# Fitting a minibinder to a bacterial nucleotidyl transferase

The surface covered by the binder was a mostly helical patch on a bacterial polymerase nucleotidyl transferase domain-containing protein. It offered two adjacent phenylalanines and other nonpolar side chains, bordered by loops and charged residues.

Target sequence: MRRTDILNVLRQHLPMLRERFGVRELAVFGSTARDEASDRSDIDVLVTFETGAHVGFFKLAELKDFLEGALGMPVDLLTPASLHPRIRDRVLKEAVRAG

Starting minibinder, 87 residues: MRERLRRRARTVVRFFKRMSEEAFEEAARDPPETPELMRALIRAAGEEVPGIDAERLLGELGAEPSEEEMREMLRRLYRRIRRLAAR

Here is the predicted structure of the unmutated complex.
């Protein structure tokens, strides 16, 4: 899938993701963001949540399952806090937002 | 239903392997809602991480753990997974 296709799928689901999961922002990064991903690459997705959303581990796993189903591809789901400090600024700058 | 729970529990174990302590503590404010979810997590850890004795941890958790007991087990499990994954 090309970056544009991935972003369109994410944008299509974003209203439901906001309501059900409390998603504030959703973006792609890594090879997907650079439009260099192969069909075999995981899609790197960065997510932030609304303040007070209280998203626990099983809800995060549920979100990952949903995104994989919607995209038909493996998803590597991360939050900013889970990024290594050394790469955090770079990832946040290169990320391409779906919304 | 049971297979979906097992898959998600394995996913959570894999989150623990990579998750910083800061990210873990933020998400851990919301422990598993039910003992069934906590038990699924313990079992998945035993399957995914050599050195974790799921049967022992399940016995220590008991049949009806409180929320605090689940949170304590969650932290213990996270620390163990991180330590063993670092090898």
């Amino acid at each position: 899938m090309r970056r544009t296709d991935i972003l369109n799928v994410l944008r299509q689901h974003l209203p439901m993701l906001r309501e059900r999961f409390g998603v504030r922002e959703l973006a792609v990064f890594g090879s997907t963001a650079r439009d260099e991903a192969s069909d075999r690459s995981d899609i790197d997705v960065l997510v932030t949540f609304e303040t007070g959303a209280h998203v626990g581990f099983f809800k995060l796993a549920e979100l990952k399952d949903f995104l994989e189903g919607a995209l038909g591809m493996p998803v590597d789901l991360l939050t900013p806090a889970s990024l290594h400090p050394r790469i955090r600024d770079r990832v946040l700058k290169e990320a391409v937002r779906a919304g | 239903m049971r297979e979906r729970l097992r898959r998600r529990a394995r996913t959570v174990v894999r989150f623990f392997k990579r998750m910083s302590e800061e990210a873990f503590e933020e998400a851990a404010r919301d422990p598993p809602e039910t003992p069934e979810l906590m038990r699924a997590l313990i079992r998945a850890a035993g399957e995914e991480v050599p050195g974790i004795d799921a049967e022992r941890l399940l016995g220590e958790l008991g049949a009806e753990p409180s929320e605090e007991e689940m949170r304590e087990m969650l932290r213990r499990l996270y620390r163990r997974i991180r330590r063993l994954a670092a090898r």

The binder's first helix lay along the target helix that runs from Phe57 to Asp65. Its second helix reached target Phe57, Ala81 and Ser82, while its third and fifth each placed a leucine against a target phenylalanine. All structures and binding outcomes described here were computed, not measured. Each step made one or two binder substitutions in the working design, the best one so far, and was judged against it.

## Around the target's paired phenylalanines

Step 1, F24I in the second helix, was predicted to be severely damaging. Isoleucine still met target Phe57, but binder Ala28 lost its contact with that ring, and new contacts with target Leu78 and Ser82 did not compensate. A short, branched side chain was probably a poor replacement for a broad aromatic face.

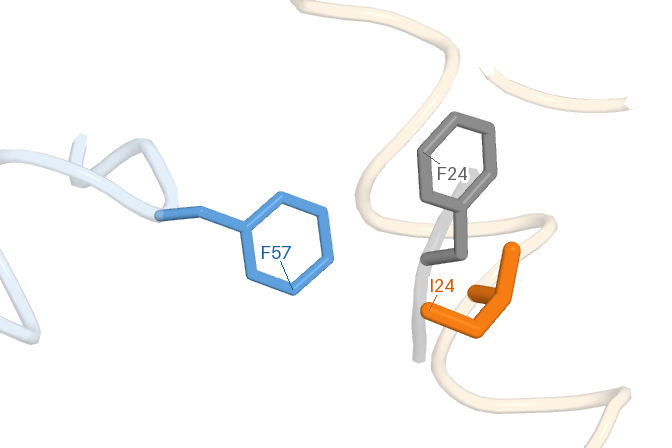
F24I beside target Phe57, with the old side chain gray, the new one orange and target residues blue. Only one of the repeated predictions is pictured each time, with dashes for its possible hydrogen bonds; the description keeps to bonds found in a majority of the models.

Step 2 introduced L74D in the fifth helix and ranked about the same, so it was not kept. Leucine had rested against target Phe57, whereas aspartate only grazed it, and binder Leu41 gained a contact with target Phe58. Tolerance of a charge suggested that this leucine contributed little.

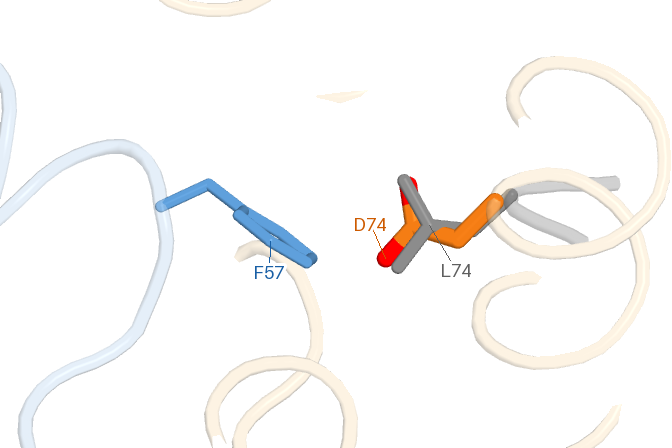
L74D and target Phe57.

In step 3, M19Q, in the loop after the first helix, was expected to reduce affinity. Methionine had lain against target Phe57, but glutamine hardly reached that ring or target Ser82. Binder Ala28 and Leu74 also lost contact with the ring, although binder Phe15 gained it. The polar amide presumably suited this nonpolar spot less well than a thioether.

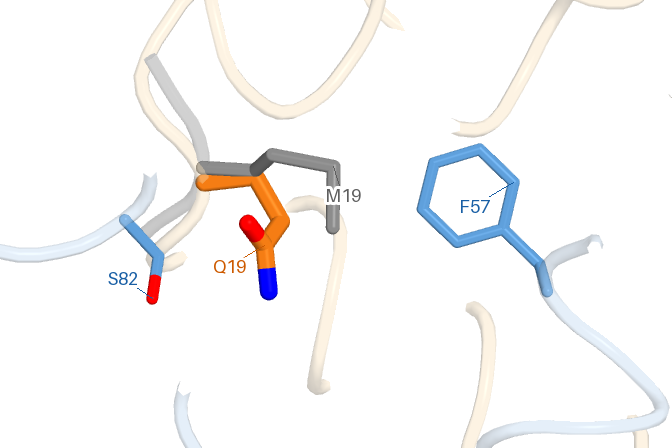
M19Q with target Phe57 and Ser82.

A9H, in the first helix, ranked far worse in step 4. Histidine touched target Phe58 as alanine had, but binder Arg8 and Leu37 no longer did. The larger side chain may have crowded its neighbours off the ring, a loss not offset by a new salt bridge from binder Arg7 to target Glu68.

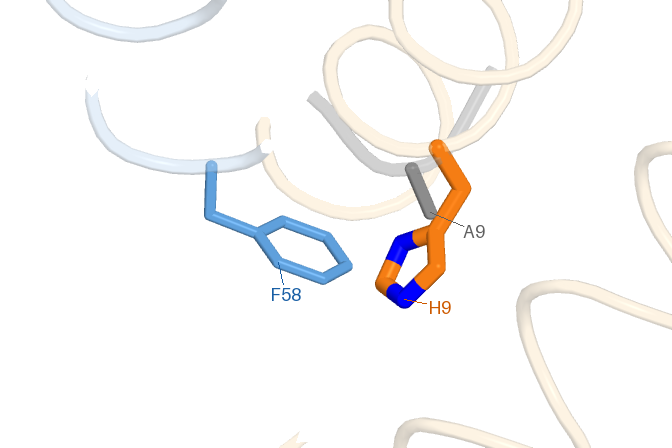
A9H next to target Phe58.

## The target's His54 loop and the adjoining helix

Step 5 placed D30Y in the loop after the second helix and was predicted to be advantageous. Aspartate had touched and hydrogen-bonded to target His54. Tyrosine gave up the bond but lay against both His54 and Val55, while binder Ala27 reached target Gly56 and binder Leu41 reached target Phe58. Covering more of this target loop apparently outweighed the polar bond. D30Y entered the working design.

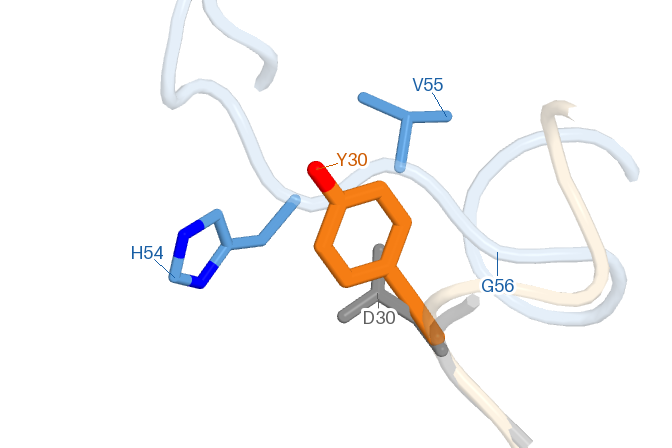
D30Y with target His54, Val55 and Gly56.

Step 6 combined F24I + L37F and was expected to reduce affinity sharply. Binder Phe24 and Leu37 had contacted target Phe57 and Phe58, respectively. The altered binder could not be placed reliably, so no new contacts could explain the result, although F24I had already fared badly alone.

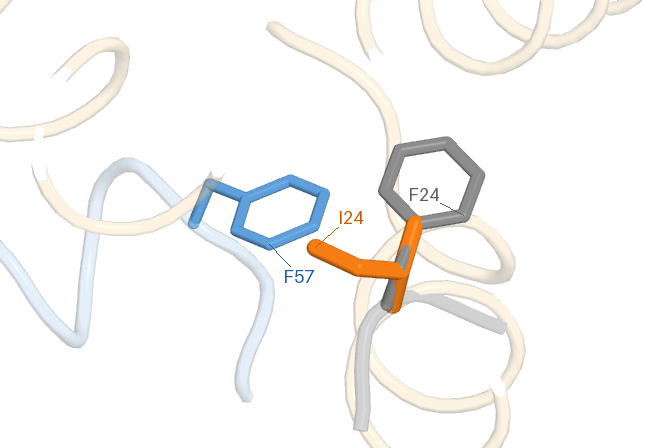
F24I, from the F24I + L37F pair, with target Phe57.

With R18P + A28Q, step 7 ranked far worse. Proline removed the salt bridge from binder Arg18 to target Asp76 and may have distorted the end of the first helix. Glutamine kept alanine's contact with target Phe57, but neighbouring binder Ala27 left target Gly56. Either substitution could have been responsible.

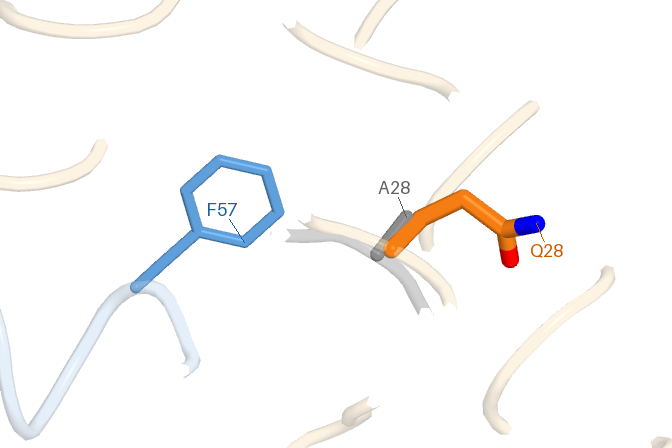
A28Q beside target Phe57.

The pair in step 8, L37F + L74I, was predicted to be highly damaging. The leucines had touched target Phe58 and Phe57, respectively, but neither replacement held a consistent contact. The binder shifted, taking its Ala9 and Val12 off target Phe58 and its Ala27 off target Gly56. Since position 74 had tolerated aspartate, the rigid ring at 37 was the likelier cause, though it was never tested alone.

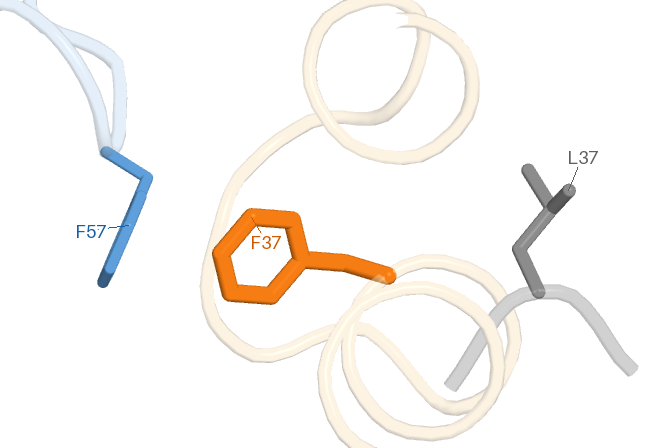
L37F and target Phe57, with the old binder superimposed on the new pose.

Step 9, A28W in the second helix, ranked far worse. Alanine had fitted against target Phe57, yet the much larger tryptophan only brushed it. Binder Ala27 lost target Gly56, and binder Leu41 lost target Phe58. There was probably too little room for an indole at this position.

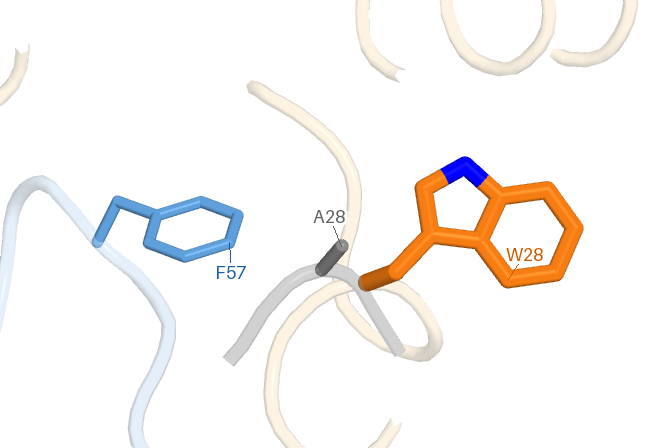
A28W near target Phe57.

## The target's Leu60 and Ala61 face

In step 10, F15L + Y30S was expected to reduce affinity greatly. Leucine, in the first helix, retained phenylalanine's contacts with target Leu60, Ala61 and Lys64. Serine exchanged tyrosine's coverage of target His54 and Val55 for a hydrogen bond to the His54 backbone, and binder Leu41 left target Phe58. New contacts with target Asp65 and Asp76 apparently could not replace two aromatic surfaces, whose separate contributions remained unresolved.

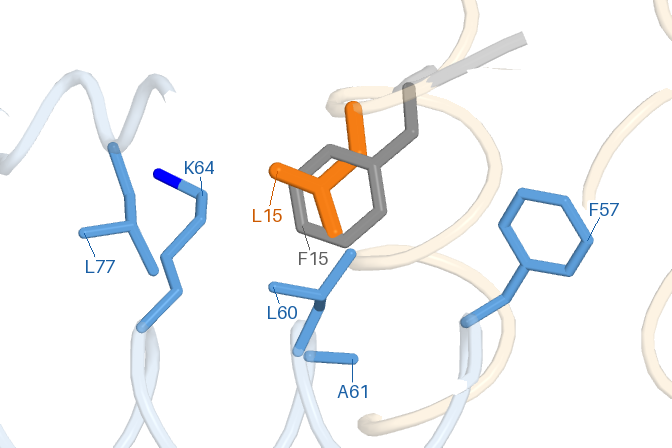
F15L among target Phe57, Leu60, Ala61, Lys64 and Leu77.

In step 11, F15W + L37M was expected to enhance affinity. Tryptophan covered target Leu60 and Ala61, though no longer Lys64, and methionine preserved leucine's contact with target Phe58. Binder Leu5 and Pro32 gained contacts with that ring as binder Val12 lost its own. Binder Glu26 formed a hydrogen bond to target Thr79, while the polar links from binder Arg18 to target Asp76 and from binder Ser20 to the target Ala81 backbone disappeared.

A broader ring and a flexible nonpolar chain may have fitted the target helix more closely, but neither could be credited alone. Both joined D30Y in the working design.

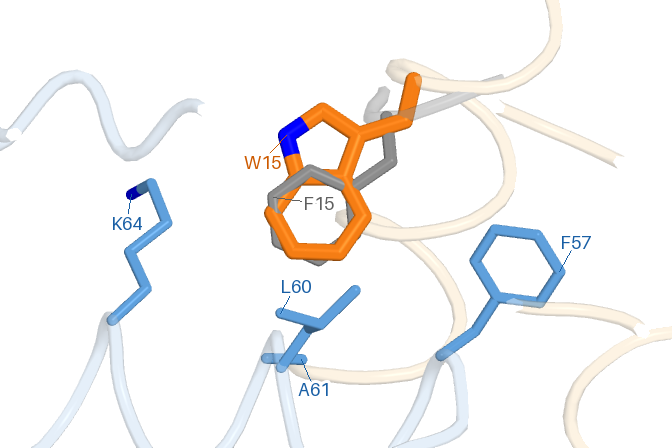
F15W with target Phe57, Leu60, Ala61 and Lys64.

W15D + F24V, in step 12, was predicted to be severely damaging. Aspartate made no lasting contact where tryptophan had covered target Leu60 and Ala61, although valine still touched target Phe57. The links to target Asp76 and Ala81 returned, and those to Thr79 and Gly56 were lost. Removing two large nonpolar side chains probably left the target helix poorly covered.

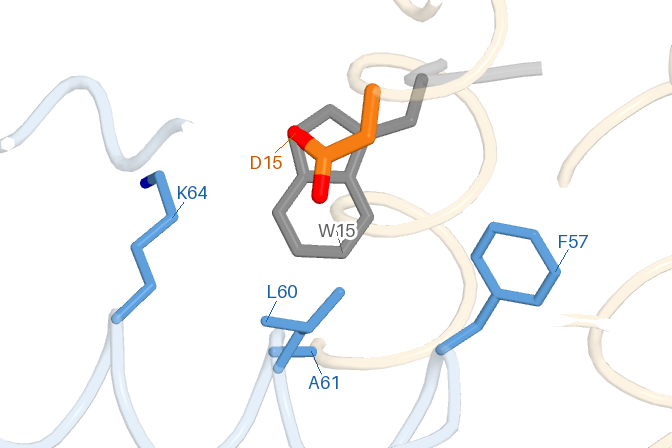
W15D with target Phe57, Leu60, Ala61 and Lys64.

## The polar borders

Step 13 made A23M + E26R in the second helix and ranked worse. Alanine had touched target Ala81 and Ser82, whereas methionine met only Ser82. Arginine lay against target Ala81 in place of glutamate's hydrogen bond to Thr79. Binder Glu22 also lost its contact with target Ala81 and its salt bridge to target Arg88. Added bulk, reversed charge or both may have unsettled this edge.

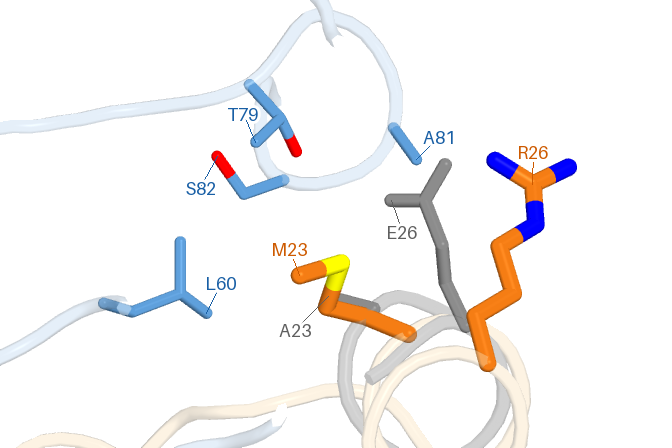
A23M + E26R with target Leu60, Thr79, Ala81 and Ser82.

Step 14, R8Y + Y30G, was predicted to be damaging. Tyrosine at position 8 kept arginine's contacts with target Phe58, Ala61 and Glu62 and touched Asp65, but could not form the salt bridge. Glycine only skimmed the target loop that binder Tyr30 had covered. Among other rearrangements, binder Pro31 reached target His54 and binder Glu26 lost its bond to target Thr79. The cost could have come from the missing charge, the missing ring at 30, or both.

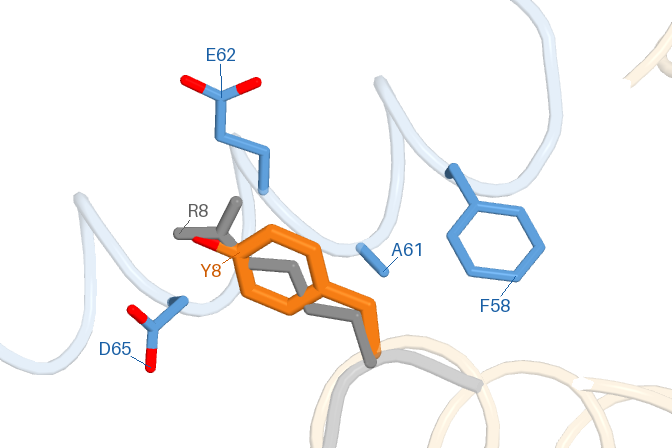
R8Y with target Phe58, Ala61, Glu62 and Asp65.

## The flanks of target Phe57 and Phe58

In step 15, F24S + A27L was predicted to be tolerated, ranking about level with the working design, and was not adopted. Serine scarcely reached target Phe57, but leucine extended alanine's contacts with target Gly56 and Phe57 to include Val55 and Leu60. Given the cost of F24I alone, leucine plausibly supplied, from one helical turn away, the nonpolar surface lost with binder Phe24.

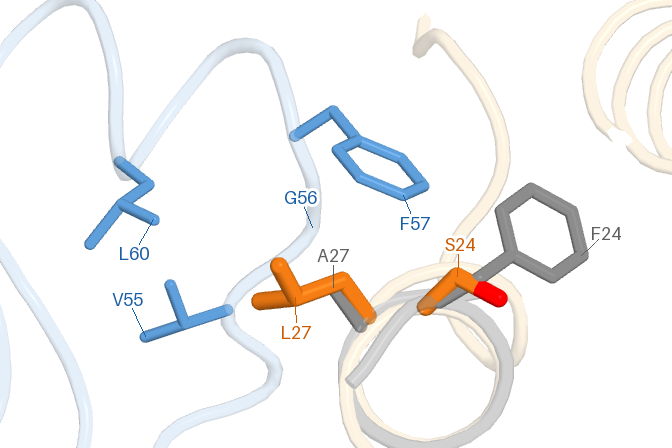
F24S + A27L with target Val55, Gly56, Phe57 and Leu60.

Step 16, L41A in the third helix, left predicted affinity essentially unchanged and was not carried forward. Alanine touched target Phe58 as leucine had, suggesting that the longer side chain was dispensable.

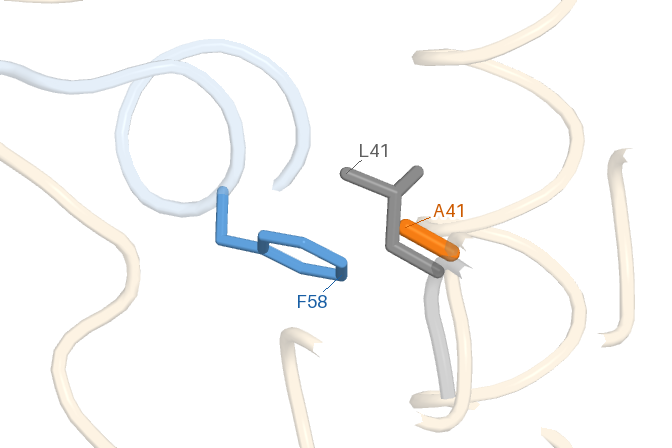
L41A beside target Phe58.

## The interface as a whole

The best design carried F15W + D30Y + L37M. It ranked far better than the starting binder, and its interface was predicted with confidence.

Final sequence: MRERLRRRARTVVRWFKRMSEEAFEEAARYPPETPEMMRALIRAAGEEVPGIDAERLLGELGAEPSEEEMREMLRRLYRRIRRLAAR

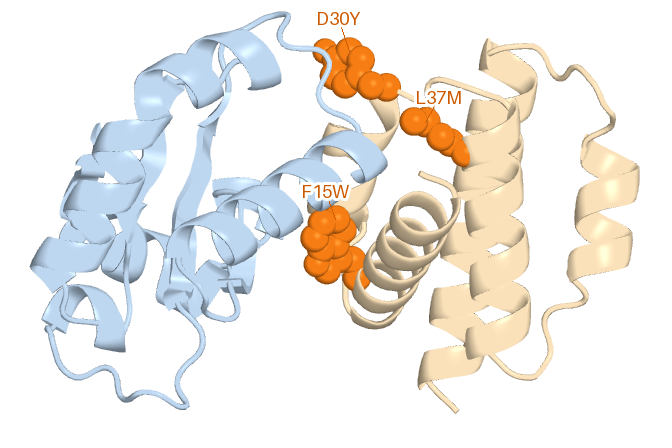
The final complex, with the target pale blue, the binder pale orange and side chains that differ from the start as orange spheres.

The predictions favored a close nonpolar fit around target Phe57 and Phe58, with methionine at binder position 19, phenylalanine at 24, small residues at 9 and 28, and methionine or leucine at 37. Loss of binder Phe24 was tolerated only alongside leucine at 27, whereas positions 41 and 74 were more forgiving.

Beyond this centre, they favored aromatic cover: binder Tyr30 over target His54 and Val55, the only gain traced to a single substitution, and binder Trp15 over target Leu60 and Ala61, introduced together with binder Met37. Paired substitutions gave less direct support for keeping binder Arg8 opposite target Asp65, and binder Ala23 and Glu26 near target Ala81 and Thr79.

The predictions disfavored bulky rings at binder positions 9 and 28, glutamine at 19 and, within pairs, phenylalanine at 37, proline at 18 and smaller side chains at 15 or 30. New polar contacts at the edges did not rescue designs that had lost their nonpolar fit.